The target is Cell wall hydrolase SleB domain-containing protein.

Target sequence: MKLAWILWLSQLLPQTAADSLCLSTTVYLEARDQTLRGQQAVAEVALRRLDSGLWGDSMCQVVTARKQFAPTLVKPGTELKNTDAWADAVKIAFAAERNWALPQGQRKEIVPGASHFAANAIASPSWRNAYQVATIGDHTFYRVQKLRRRNAS

Starting antibody Fv, numbered sequentially along its heavy (H:) and light (L:) chains: VH: QVQLVQSGAEVKKPGASVKVSCKGSGYDITDYKIHWVRQAPGQRLEWIGEIIPYNGNTKYNQKFKGRVTLTVDISASTAYMELSSLRSEDTAVYYCARALNTFGRIRFDIWGQGTLVTVSS VL: DVVMTQSPLSLPVTPGEPASISCRSSQSLNYKHGVNALNWYLQKPGQSPQLLIYGASIRASGVPDRFSGSGSGTDFTLKISRVEAEDVGVYYCMQSYQYPFTFGQGTKVEIK

Folding the sequences together gives this model.
Amino acid sequence: MKLAWILWLSQLLPQTAADSLCLSTTVYLEARDQTLRGQQAVAEVALRRLDSGLWGDSMCQVVTARKQFAPTLVKPGTELKNTDAWADAVKIAFAAERNWALPQGQRKEIVPGASHFAANAIASPSWRNAYQVATIGDHTFYRVQKLRRRNAS
Amino acid sequence: QVQLVQSGAEVKKPGASVKVSCKGSGYDITDYKIHWVRQAPGQRLEWIGEIIPYNGNTKYNQKFKGRVTLTVDISASTAYMELSSLRSEDTAVYYCARALNTFGRIRFDIWGQGTLVTVSS
Amino acid sequence: DVVMTQSPLSLPVTPGEPASISCRSSQSLNYKHGVNALNWYLQKPGQSPQLLIYGASIRASGVPDRFSGSGSGTDFTLKISRVEAEDVGVYYCMQSYQYPFTFGQGTKVEIK
């Protein structure tokens, strides 16, 4: 199934289903070759971004925000060929959502405060005021102090 | 302590505009959306719109489309609501509120004290 | 727009007695994992609204445990197990499932 078709389908679904589809797709594209803990951490970052409201009001808006996650960094014709990895991504996304539905003090957080991550093979990220939270598999997870980008307005 | 402090009451004539301010203190306003809600006398609360202070993005209730403008001055930690082409039906208390989210579903945990806007001929 | 309907609109109570307020939405507010996009607010006389309950059943910080929320889908209930004099005011339900966000008519709770 091509990424473009998944994103198109997400526009036709109720938001509850579209959000799960977009989260699963992101876990698959970003972390299908990572450990379980690494996949869970990617899902957690996306969920934390959704709760911030800074990248959009839906999971699909969050993960398709320009240059933030793999859905905008890979070609629309990209095929999700690995059915076992897809099934695992779906299970991990669902479990992450269930954990995130718990009251804030009861959640199990893998990468507390992390709103960003980058592949370890890439040199230090360019984010200003980034604080490393954890390295899990091939990713490093960061808490980024929010920047006041609109000072000129 | 976290609080939102609004500008004082206003009296306006029909056709004028009003600009209400909402200053946040005790927290970084770029961390949360600011919403605006009004309450006309004897009426239910009515959602006006929202603004993301970090990037200035807005969403408006279509009922007010074309008449309401939400802005933020980040350096002053202050959000503004401007309502133009005022009518007597716009007489209400106007509130700003901070939103918290779970799965993008909002709740208003901190409210301003309200600003009475009276529109009379 | 999602229509929110409260009943009763007026609720005189005796201190120490329970109170119950109903809120109905014109469409389901059930999001997922038991999360319902339904909040309850109290507006005391002369004050701004204050958050009591979110997610249909979760008490906000500092809210006494005599307040409880329940329900899912389209039917929601706020209960006060033992009404106190400080609980007087107007109670509003609000949906945050979809834009525009909408409130119920309000339920005025007063001591009789």

All structures and binding outcomes here are predicted, not measured.

## Variant 1: H:Lys33 and L:His33

Taken together, H:p.Lys33Tyr and L:p.His33Val are predicted to make binding far weaker than in the starting design, which remains the incumbent.

H:Lys33 normally rests against target Gly53 and forms a salt bridge with Asp57. L:His33 lies against target Phe94, Glu97 and Arg98, hydrogen-bonding to Glu97. The variant cannot be placed reliably. Losing these partners for acidic residues plausibly hurts, but the changes cannot be judged separately.

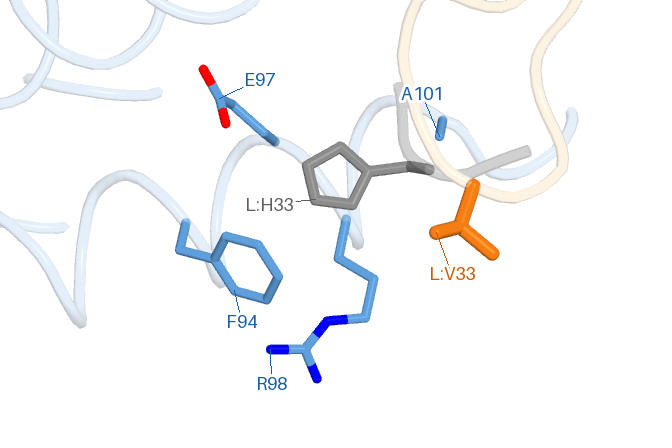
L:p.His33Val overlaid on the incumbent's pose, with the old side chain gray, the new one orange, and target Phe94, Glu97, Arg98 and Ala101 blue. These views use one predicted model apiece and draw its polar contacts as dashes; the text counts only contacts that most of the models share.

## Variant 2: H:Asn55 and H:Phe103

With H:p.Asn55Glu and H:p.Phe103Val, modelled binding drops far below the incumbent's.

H:Asn55 only grazes target Leu54, whereas H:Phe103 in CDR-H3 nestles among target Leu47, Glu97, Trp100 and Ala101. No dependable pose emerges. Valine may be too small to fill the ring's place, though the added glutamate could also contribute.

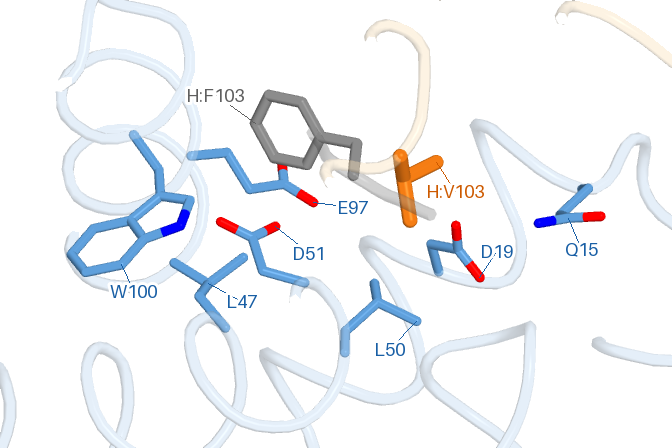
H:p.Phe103Val near target Leu47, Leu50, Asp51, Glu97 and Trp100.

## Variant 3: H:Asp31 and H:Phe103

Under H:p.Asp31Glu and H:p.Phe103Arg, the predicted interaction is severely undermined.

In the incumbent, H:Asp31 forms a salt bridge with target Lys146. Glutamate preserves that charge, while arginine brings a charge to the largely hydrophobic site of H:Phe103. The latter seems the likelier problem, but the variant's pose is too uncertain to tell.

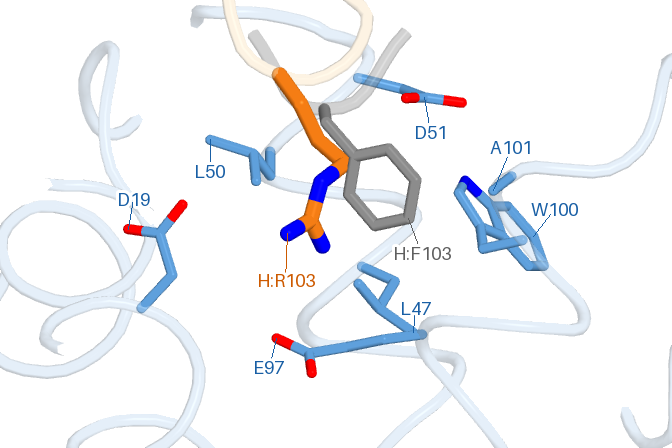
H:p.Phe103Arg near target Leu47, Asp51, Glu97, Trp100 and Ala101.

## Variant 4: H:Phe103 and L:Tyr99

With H:p.Phe103Tyr and L:p.Tyr99Asp, engagement with the target is expected to remain about steady, and the incumbent stays.

H:Tyr103 keeps phenylalanine's packing and its backbone hydrogen bond to target Asp51, suggesting that an aromatic ring suits this site. L:Asp99 gives up tyrosine's hydrogen bond to target Asp57.

The pose shifts, and H:Arg105 gains a hydrogen bond to the backbone of target Ala101. Meanwhile, target Gly53 loses its contact with H:Lys33, and target Glu97 loses packing from L:Lys32 and its hydrogen bond with L:His33.

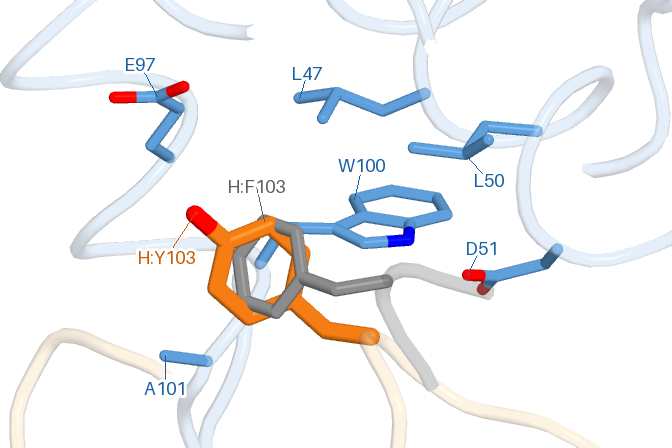
H:p.Phe103Tyr among target Leu47, Asp51, Glu97, Trp100 and Ala101.

## Variant 5: H:Thr30

What H:p.Thr30Gln does, basically, is leave predicted binding as it was.

This CDR-H1 threonine only brushes target Leu54 and Lys146, and glutamine is similarly marginal beside target Leu54 and Arg149. Neither polar side chain appears to contribute much, and the change is not kept.

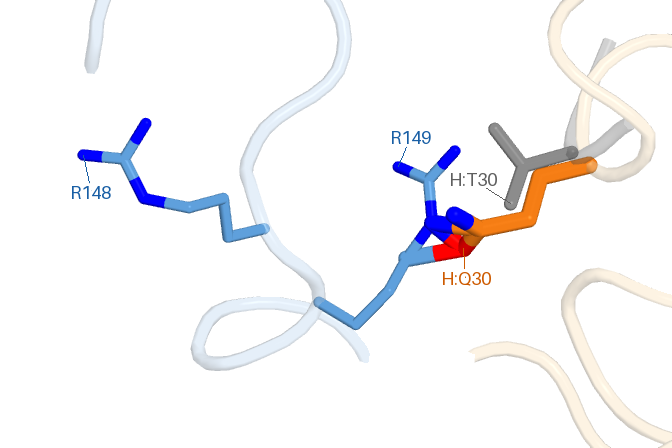
H:p.Thr30Gln near target Arg148 and Arg149.

## Variant 6: H:Glu50 and L:Tyr99

The variant with H:p.Glu50Asn and L:p.Tyr99Leu is predicted to bind more tightly than the incumbent, and both changes carry forward.

H:Glu50 in CDR-H2 holds a negative charge close to target Asp57. Neutral asparagine plausibly relieves that repulsion without making a lasting contact itself. L:Leu99 loses the hydrogen bond to the same aspartate, while H:Arg105 gains one to the backbone of target Ala101. A similar trade brings no net gain in variant 4, which points toward charge relief, although neither change is tested alone.

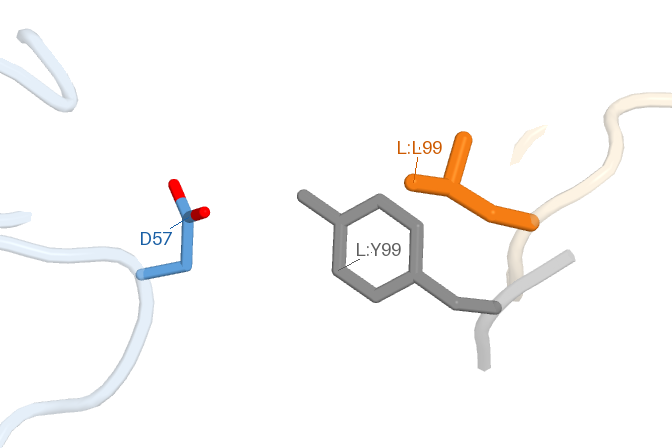
L:p.Tyr99Leu beside target Asp57.

## Variant 7: H:Asp28

With H:p.Asp28Ser, modelled binding holds roughly steady, and the incumbent stands.

Serine gives up this CDR-H1 aspartate's packing and salt bridge with target Arg148. Target Lys146 also loses its salt bridge to H:Asp31 and its contact with H:Tyr54. This basic patch seems to add little, perhaps because water competes for its charged groups.

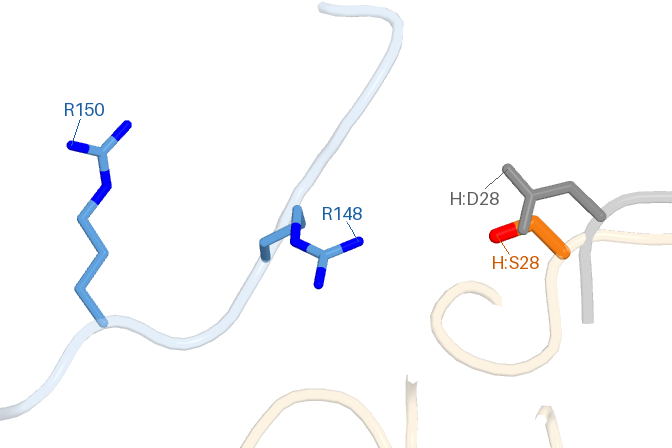
H:p.Asp28Ser near target Arg148 and Arg150.

## Variant 8: H:Asp28 and H:Thr102

Due to H:p.Asp28Glu and H:p.Thr102Ala, the computed interaction is greatly weakened.

In the incumbent, H:Asp28 pairs with target Arg148, and H:Thr102 skims target Asp51, Trp100, Gln104 and Arg107. The variant has no trustworthy pose, and these contacts do not explain so large a loss. Since H:Asp28 tolerates replacement by serine, alanine may be disturbing CDR-H3, but the longer glutamate cannot be ruled out.

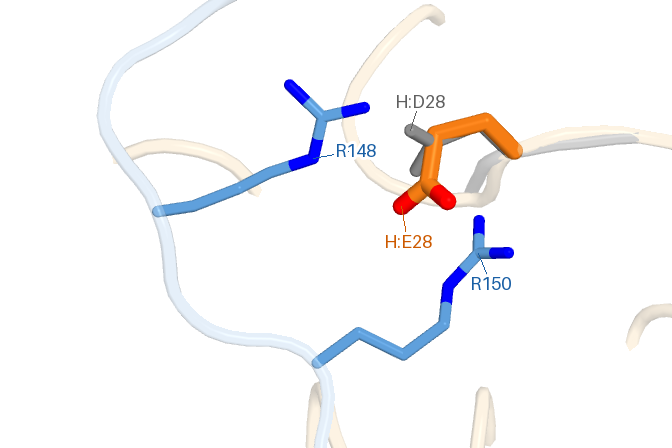
H:p.Asp28Glu overlaid on the incumbent's pose, near target Arg148 and Arg150.

## Variant 9: H:Tyr54

The H:p.Tyr54Arg variant's predicted engagement stays about level with the incumbent's, so the change is not kept.

This CDR-H2 tyrosine leans on target Leu54 and Lys146. Arginine still meets the leucine, presumably through its aliphatic stem, and puts a positive charge near the lysine at no evident cost.

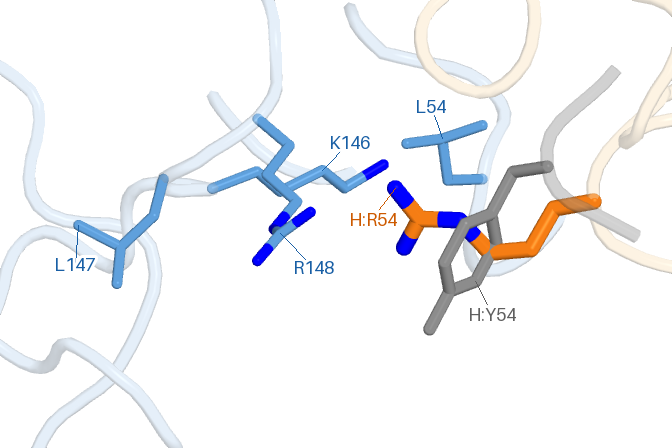
H:p.Tyr54Arg near target Leu54, Lys146, Leu147 and Arg148.

## Variant 10: H:Thr102

What H:p.Thr102Asp does is boost predicted binding, making this variant the incumbent.

Where threonine makes only glancing contacts, aspartate forms a salt bridge with target Arg107. It also sits close to the negative charge of target Asp51, but the attraction apparently outweighs the repulsion. Here the gain belongs to a single change.

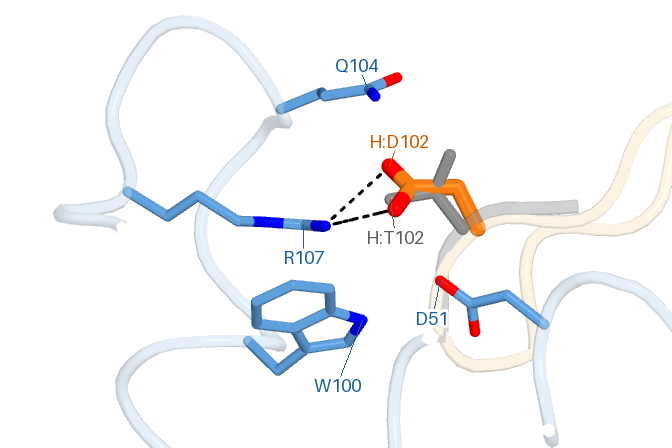
H:p.Thr102Asp among target Asp51, Trp100, Gln104 and Arg107.

## Variant 11: H:Ile52 and L:Ala37

Taken together, H:p.Ile52Leu and L:p.Ala37Leu are expected to tighten binding, and both join the incumbent.

H:Ile52 hardly reaches target Gly53 and Leu54, whereas leucine, branching farther from the backbone, settles against Leu54. Neither L:Ala37 nor L:Leu37 contacts the target consistently. A better hydrophobic fit in CDR-H2 is the visible explanation, though an indirect light-chain effect remains possible.

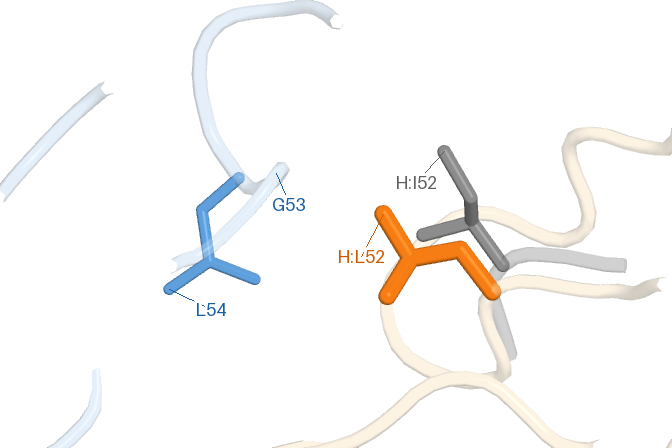
H:p.Ile52Leu beside target Gly53 and Leu54.

## Variant 12: H:Leu52 and H:Arg105

With H:p.Leu52Tyr and H:p.Arg105Met, modelled binding drops, and neither change is kept.

H:Tyr52 keeps contact with target Leu54, reaches Gly53 and hydrogen-bonds to the backbone of target Ser52. Methionine, however, cannot replace the hydrogen bonds from H:Arg105 to the target backbone at Trp100, Ala101 and Leu102, and merely grazes Ala101. Packing also lapses between H:Asn101 and target Asp51, and between L:His33 and target Ala101. Losing the arginine probably outweighs whatever tyrosine adds.

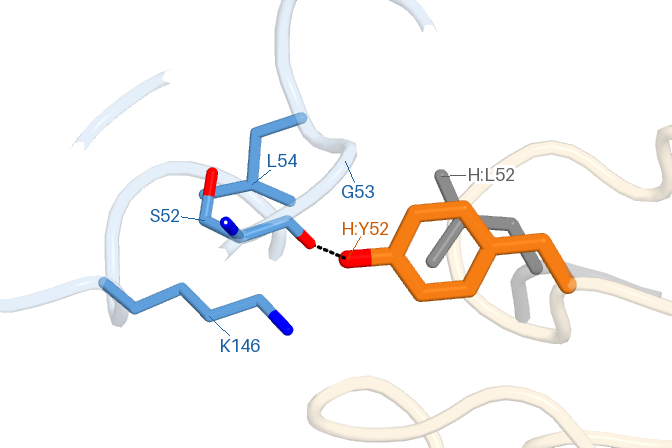
H:p.Leu52Tyr near target Ser52, Gly53, Leu54 and Lys146.

## Variant 13: H:Arg107

Under H:p.Arg107Asn, the predicted interaction is essentially undisturbed, and the incumbent stays.

Neither side chain at this CDR-H3 position makes lasting contact with the target, which may explain the tolerance. H:Asp102 picks up a contact with target Gln104, without clear benefit.

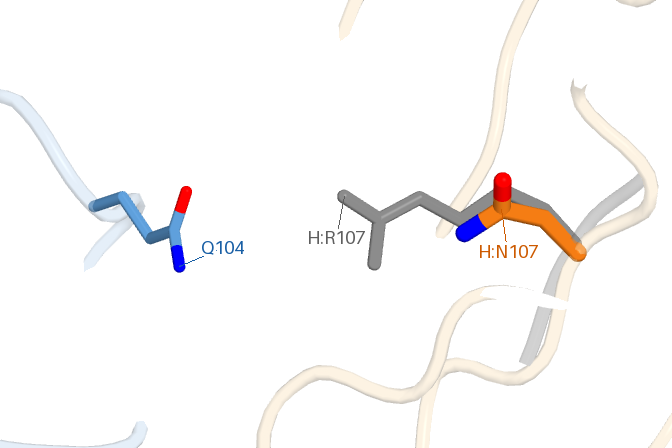
H:p.Arg107Asn shown with target Gln104.

## Variant 14: H:Tyr54 and L:His33

With H:p.Tyr54Ala and L:p.His33Tyr, computed engagement remains about steady, and neither change carries forward.

Alanine largely lets go of target Leu54, while H:Leu52 gains contact with target Gly53. L:Tyr33 loses target Phe94 but still lies against Glu97, Arg98 and Ala101 and hydrogen-bonds to Glu97. A polar ring seems able to stand in for histidine, a role the valine of variant 1 is less equipped for.

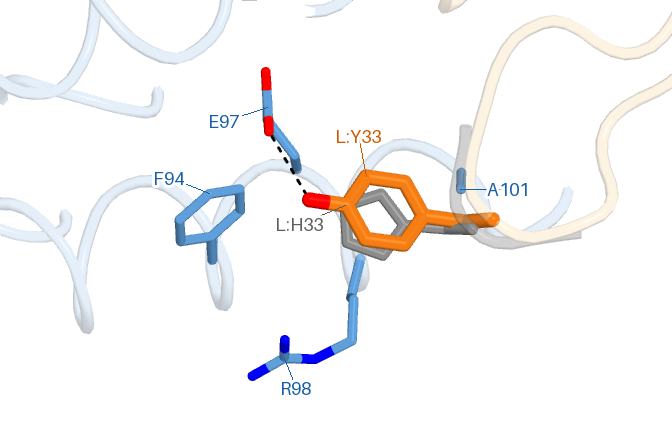
L:p.His33Tyr beside target Phe94, Glu97, Arg98 and Ala101.

## The resulting design

The best design is variant 11, predicted to bind far better than the start. It carries H:p.Glu50Asn, H:p.Ile52Leu, H:p.Thr102Asp, L:p.Ala37Leu and L:p.Tyr99Leu, and its interface is modelled with confidence.

Final sequence: VH: QVQLVQSGAEVKKPGASVKVSCKGSGYDITDYKIHWVRQAPGQRLEWIGNILPYNGNTKYNQKFKGRVTLTVDISASTAYMELSSLRSEDTAVYYCARALNDFGRIRFDIWGQGTLVTVSS VL: DVVMTQSPLSLPVTPGEPASISCRSSQSLNYKHGVNLLNWYLQKPGQSPQLLIYGASIRASGVPDRFSGSGSGTDFTLKISRVEAEDVGVYYCMQSYQLPFTFGQGTKVEIK

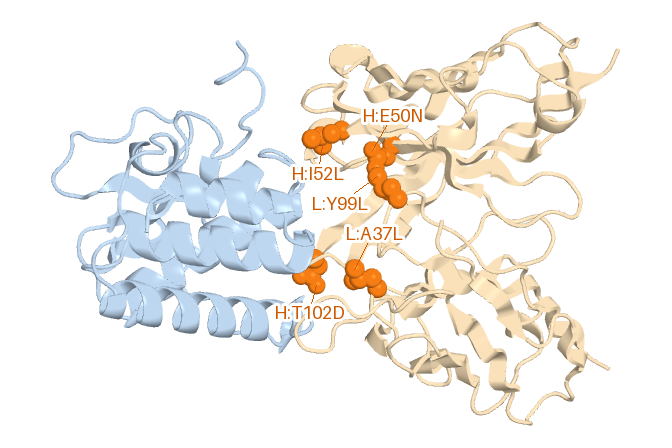
The final complex, with the target pale blue, the binder pale orange and side chains that differ from the start as orange spheres.

## What the predictions favor

In CDR-H3, the predictions favor an aromatic ring at H:103 against target Leu47 and Trp100, aspartate at H:102 facing target Arg107, and probably arginine at H:105 to bond with the target backbone. H:Asn101 holds target Asp51 alongside them.

Around target Asp57, they favor keeping H:Lys33 and H:Lys59, with a neutral residue at H:50, while leucine at H:52 suits target Leu54. In CDR-L1, target Glu97 is met by L:Lys32 and a hydrogen-bonding ring at L:33. Positions H:30, H:54 and H:107 look permissive, and H:28 accepts serine.

The things to avoid are an acid at H:50, valine or arginine at H:103, alanine at H:102, valine at L:33, and removal of H:Lys33 or H:Arg105. Each of these cautions is inferred from paired changes.